The target is an archaeal DUF59 domain-containing protein.

Target sequence: MSARQRALQQRLAKRLRAWQDPHGGAPFVERVEQIDLGEEGQCRLTVRPSRPHCPCCLYDLEALRDALLSIRGVQSVELRVTGVPEPALWERALNPTA

Starting minibinder sequence: SNEWLLTFRNKKTGSVYTARFRGDRAEVVKRFPSGTVEIFPATQKESPEAAARELKRLVEKMGKAERIRLERL

Structure prediction before any mutation:
């Protein structure tokens, strides 16, 4: 992993540690299962929503994606969702397509 | 009869959300500025009013939305 990617990972981790889970005081970062970084700042974040059937989690993850896109060095953000009955539905709602 | 509607718009992206709550069901329709629409059905255990007000509180707390409107249908 390059020094640039390591610096970007540190910025992402800092933002994720500060992000508050909408359904409790427990840190959201505990539900981040994986962070994958591309060489040009492509970010794939794998997350498990605290309530897999709740619209609040959908809106929260949308807001998170927008916040991560504002981080210096991030070129794109793709959200992968686990722990829900229909991950593809969540991912279509959260990741715009061309 | 006991159906609640919450609408709001993301200030930065312009996406418009319409969340409809009826019985134990909720449905969120997200409309992107491009015109693309995504529909997210959900279930919940609160009354329709309580569920709608909970989402409204989160939306207000995050401070990234405008034109927030709650209606009973």

All structures and outcomes described here were predicted by computer, and none was measured in an experiment.

## Variant 1: A65M

Binder A65, in a loop, only grazed target Y59. When it was lengthened to methionine, predicted affinity fell, and the starting sequence remained the working design. The variant could not be placed reliably on the target, so the cause was uncertain, though the loop may have lacked room for a longer side chain.

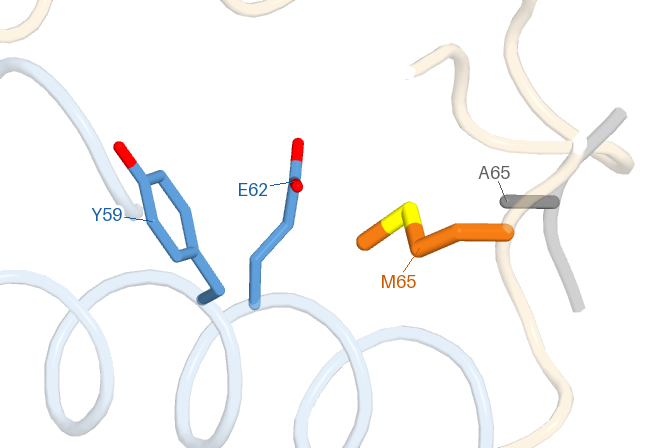
A65M is shown near target Y59 and E62, with the old side chain in gray, the new one in orange and target residues in blue. These views use one predicted model apiece and draw its polar contacts as dashes; the text counts only contacts that most of the models share.

## Variant 2: K12Y and Y17I

Binder loop residue K12 lightly touched target D66 and S70, while Y17, on strand 2, packed against target Y59 and E62 and hydrogen-bonded to the latter. Together, K12Y and Y17I lowered predicted affinity, and neither was kept. No dependable model of the complex emerged. Isoleucine cannot make tyrosine's hydrogen bond, which offered one explanation, but the effects of the two edits could not be separated.

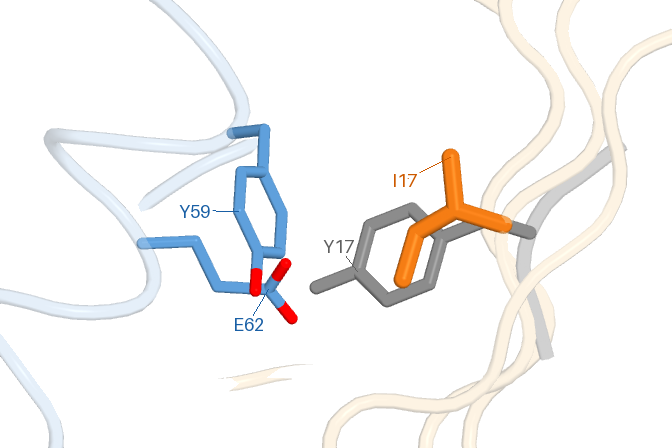
Y17I is shown with target Y59 and E62.

## Variant 3: F8D

F8D put aspartate on the binder's first strand, where phenylalanine had rested against target Y59. Predicted affinity fell, and F8 was retained. The variant's binding position was unresolved, but a short, charged side chain was probably a poor substitute for an aromatic ring.

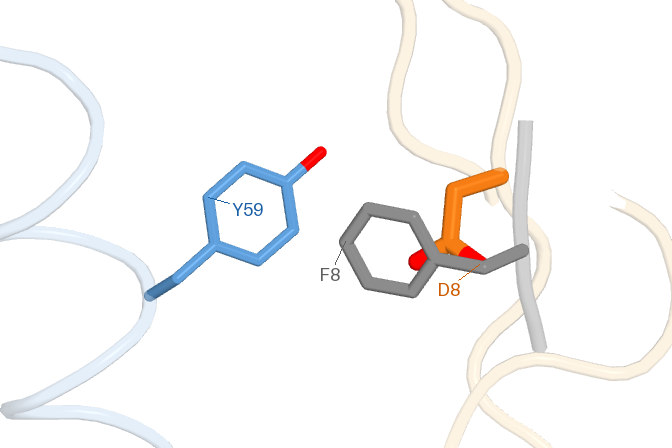
F8D is shown beside target Y59.

## Variant 4: A65Y

Tyrosine replaced binder A65, the loop residue at the fringe of target Y59. The result was a fall in predicted affinity, and the edit was dropped. No trustworthy bound structure was obtained, although this result and A65M both suggested a preference for a small residue.

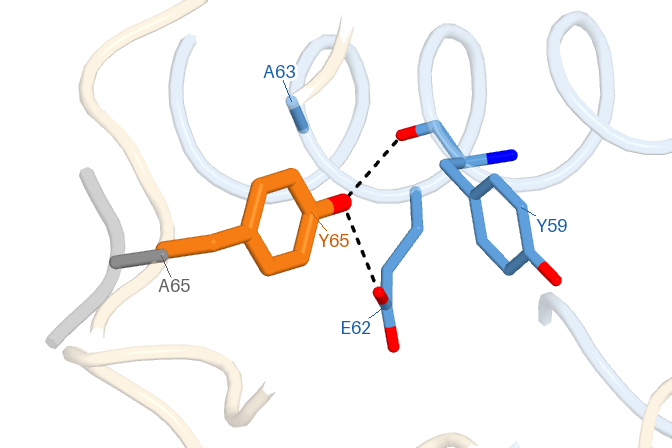
A65Y is shown with target Y59, E62 and A63.

## Variant 5: K30N

On binder strand 3, K30 lay against target E62, formed a salt bridge with it and hydrogen-bonded to the backbone of target A93. With asparagine in its place, predicted affinity held about steady, and the working design kept K30. N30 merely brushed A93, and binder P41 lost its packing against target L89. The lysine's polar bonds may have been worth little more than the bonds to water they replaced.

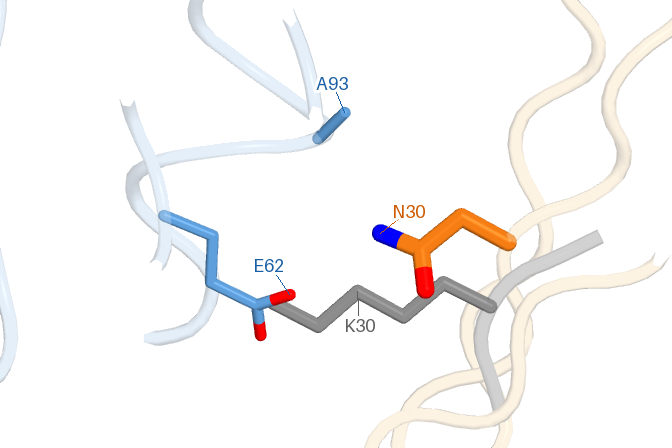
K30N is shown with target E62 and A93.

## Variant 6: Y17K

Y17K exchanged the binder tyrosine that touched target Y59 and hydrogen-bonded to target E62 for lysine. Predicted affinity fell, so the tyrosine stayed. The new contacts could not be assigned with confidence. A positive charge near E62 apparently did not make up for the ring and its hydroxyl, a reading also consistent with variant 2.

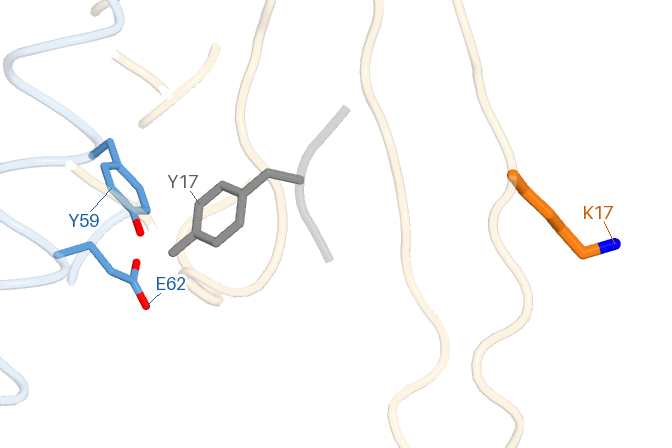
Y17K, overlaid on the working design's pose, is shown with target Y59 and E62.

## Variant 7: F8E

Binder F8, which packed against target Y59, was changed to glutamate. This lowered predicted affinity and was not carried forward. As with aspartate, the bound arrangement was uncertain. Both acids removed a hydrophobic surface and added a charge that is costly to bury, either of which could have contributed.

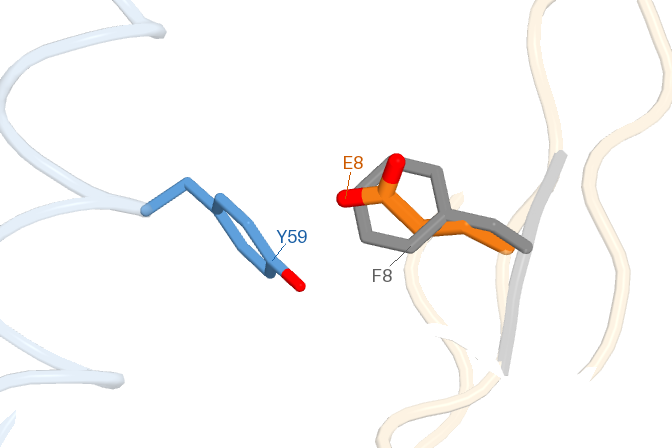
F8E, overlaid on the working design's pose, is shown beside target Y59.

## Variant 8: P41I

Isoleucine replaced P41, which sat on binder strand 4 against target L89. Predicted affinity was essentially unchanged, and proline was retained. I41 made no lasting contact with the target, suggesting that the proline's packing had contributed little.

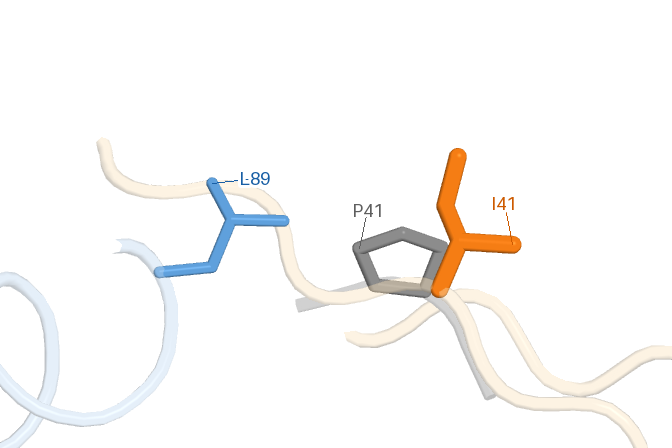
P41I is shown beside target L89.

## Variant 9: F32M

F32M substituted flexible methionine for a ring on binder strand 3 that leaned on target P96. It left predicted affinity about where it had been and was not adopted. M32 found no stable partner, and the binder lost V28 packing with target P55, E38 packing with target R92 and the K30 hydrogen bond to target A93. New packing of binder F40 against target A93, and binder E54 against target C56, may have compensated.

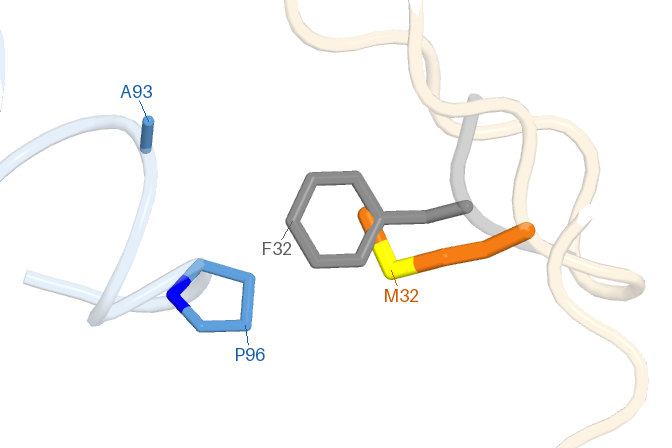
F32M is shown with target A93 and P96.

## Variant 10: M62K

M62, on the binder's helix, packed against target Y59. When it became lysine, predicted affinity rose sharply, and this variant became the working design.

K62 still lay against Y59, but it also touched target D60 and A63 and formed a salt bridge with D60. Elsewhere, binder T43 gained a backbone-to-backbone hydrogen bond with target H53, while binder E54 and L58 gained packing against target C56 and Y59, respectively. Lysine probably suited the site because its hydrocarbon stem could stand in for methionine while its charged tip reached the neighboring acid.

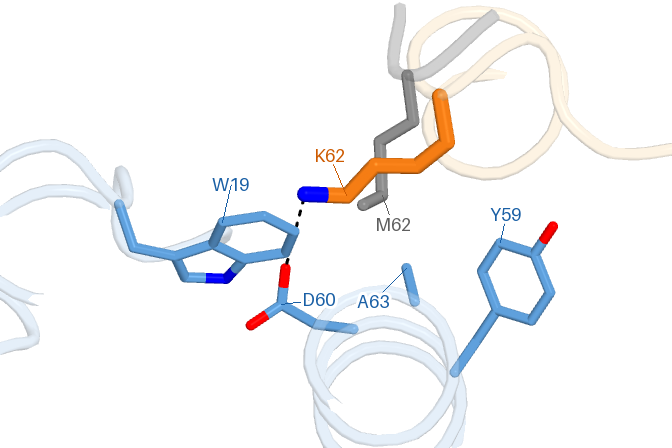
M62K is shown with target W19, Y59, D60 and A63.

## Variant 11: F40H

F40, on binder strand 4, nestled among target H53, L58, L89 and W90. Replacing it with histidine made predicted affinity fall, and the edit was discarded. H40 held no consistent target contact. Binder F21 gained packing with target P55 and binder E54 a hydrogen bond to target H23, but binder K30, F32 and E38 each lost an interaction. The smaller, more polar ring likely fitted this largely hydrophobic patch less well.

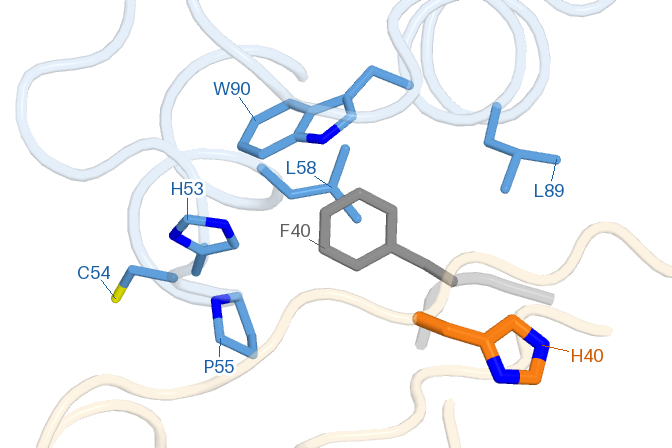
F40H is shown with target H53, C54, P55, L58, L89 and W90.

## Variant 12: L58K

Lysine replaced binder L58, a helix residue packed against target P22, C56 and Y59. Predicted affinity fell steeply, and the working design kept leucine. K58 still touched C56 and hydrogen-bonded to the P22 backbone, but it no longer packed against Y59. Unlike K62, it formed no salt bridge, so it probably brought an unpaired charge onto a nonpolar surface.

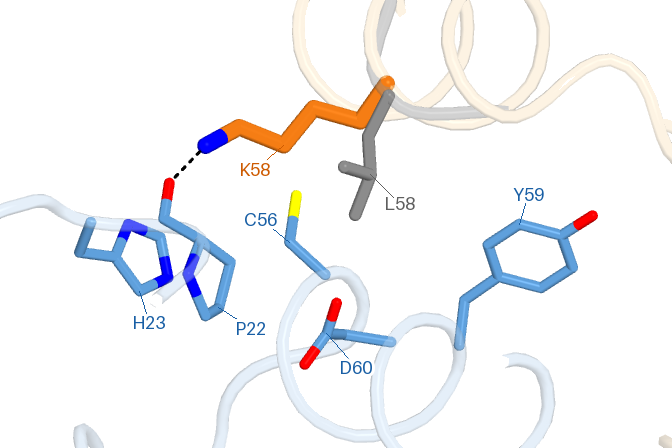
L58K is shown with target P22, H23, C56, Y59 and D60.

## Variant 13: E38A

E38, on binder strand 4, contacted target R92 and A93 and made a salt bridge with R92. Trimming it to alanine raised predicted affinity, and E38A joined M62K in the working design. A38 retained only the packing against A93, so the contacts alone did not explain the rise. Immobilizing the glutamate and stripping away its water may have cost more than the salt bridge returned.

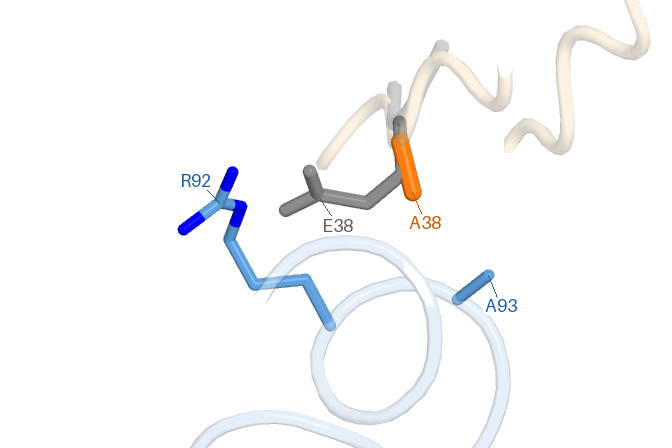
E38A is shown with target R92 and A93.

## Variant 14: A42G

A42G removed a methyl group that rested on target P55 from binder strand 4. There was little change in predicted affinity, and alanine stayed. G42 only skimmed target H53, and binder N10 lost a hydrogen bond to target E62. These changes were perhaps balanced by new packing of binder A26 against target P55 and of binder F40 against target H53 and C54.

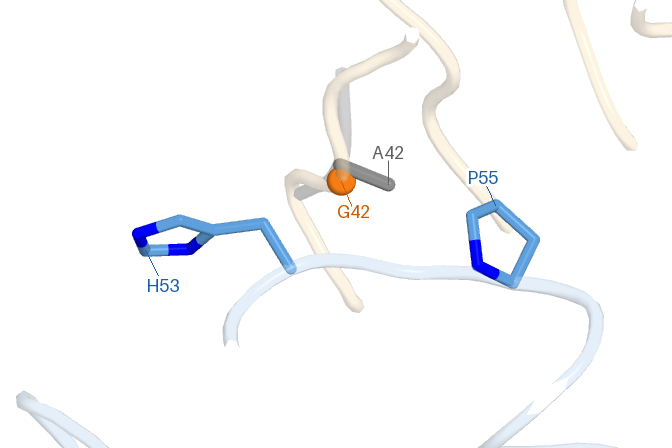
A42G is shown with target H53 and P55.

## Variant 15: A38M

Binder A38, in contact with target A93, was enlarged to methionine. Predicted affinity fell, and A38 was retained. M38 reached both R92 and A93, but hydrogen bonds were lost from binder N10 to target E62 and D66, and from binder K30 to the A93 backbone. Since alanine outperformed both glutamate and methionine, a small side chain here may have let neighboring residues settle against the target.

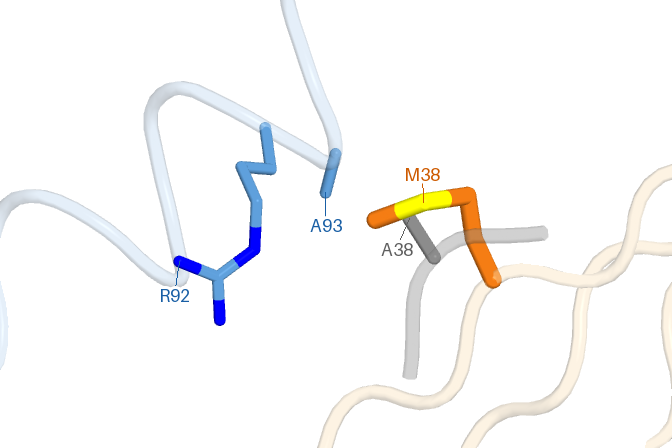
A38M is shown with target R92 and A93.

## Variant 16: K12W

Tryptophan replaced binder K12, a loop residue with no persistent target contact in the working design. Predicted affinity stayed about level, and the edit was left out. W12 did not engage the target either, so its large ring presumably added no useful surface.

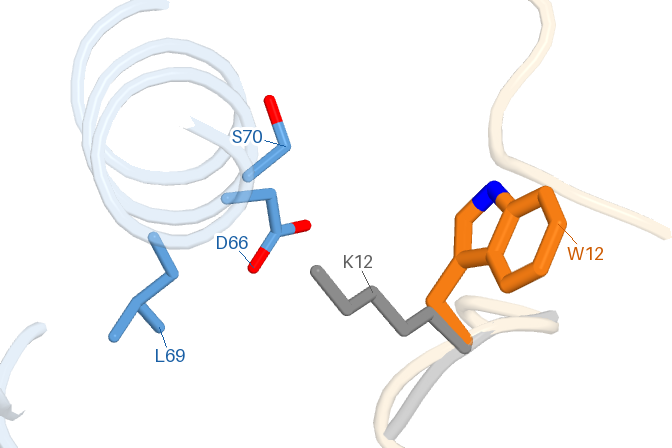
K12W is shown with target D66, L69 and S70.

## Variant 17: T36R and K64L

Binder T36, on strand 4, barely reached target T97, and binder K64, in a loop, made only glancing contact with target Y59. With T36R and K64L together, predicted affinity rose, and both entered the working design. R36 hydrogen-bonded to the backbone of target R92, N95 and P96, while L64 packed against target A63 and D66. Arginine is well suited to the exposed carbonyls around a helix end, and leucine to nonpolar packing, so either edit or both could have been responsible.

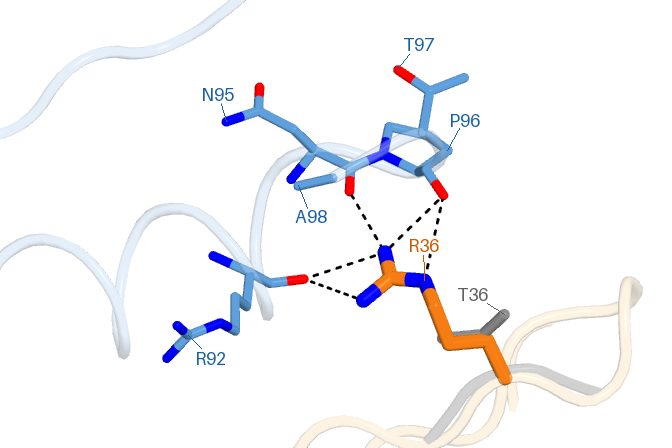
T36R is shown with target R92, N95, P96, T97 and A98.

## The final design

The best design carried T36R, E38A, M62K and K64L. Its predicted affinity was far above that of the starting sequence, and its interface was modelled with confidence.

Final sequence: SNEWLLTFRNKKTGSVYTARFRGDRAEVVKRFPSGRVAIFPATQKESPEAAARELKRLVEKKGLAERIRLERL

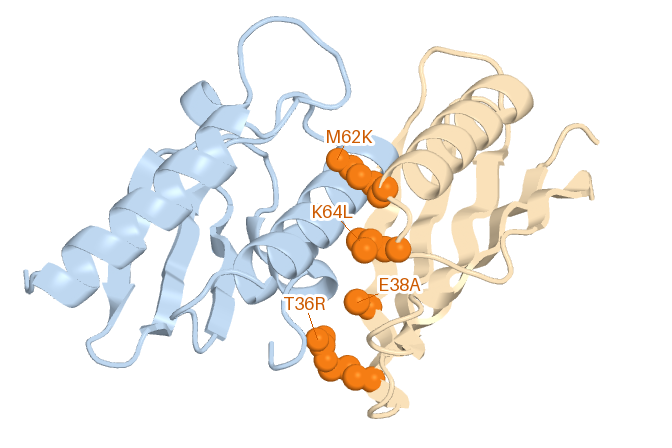
The final complex is shown with the target in pale blue, the binder in pale orange and the side chains changed by T36R, E38A, M62K and K64L as orange spheres.

## What the target wants from a binder

The predictions favored hydrophobic packing in two regions. Binder L58 covered target P22, C56 and Y59, while binder F40 met target L58, L89 and W90. Aromatic residues were also preferred at binder positions 8 and 17, with F8 against target Y59 and Y17 hydrogen-bonded to target E62.

Around this core, the largest predicted gain came from lysine at binder position 62, which combined packing with a salt bridge to target D60. Alanine was favored at binder position 38, opposite target A93, and binder R36 and L64 were favored as a pair. Binder positions 12, 30, 32, 41 and 42 each tolerated a single edit without clear benefit.

The predictions argued against lysine at binder positions 58 and 17, acids at 8, histidine at 40, and long or bulky side chains at 38 and 65.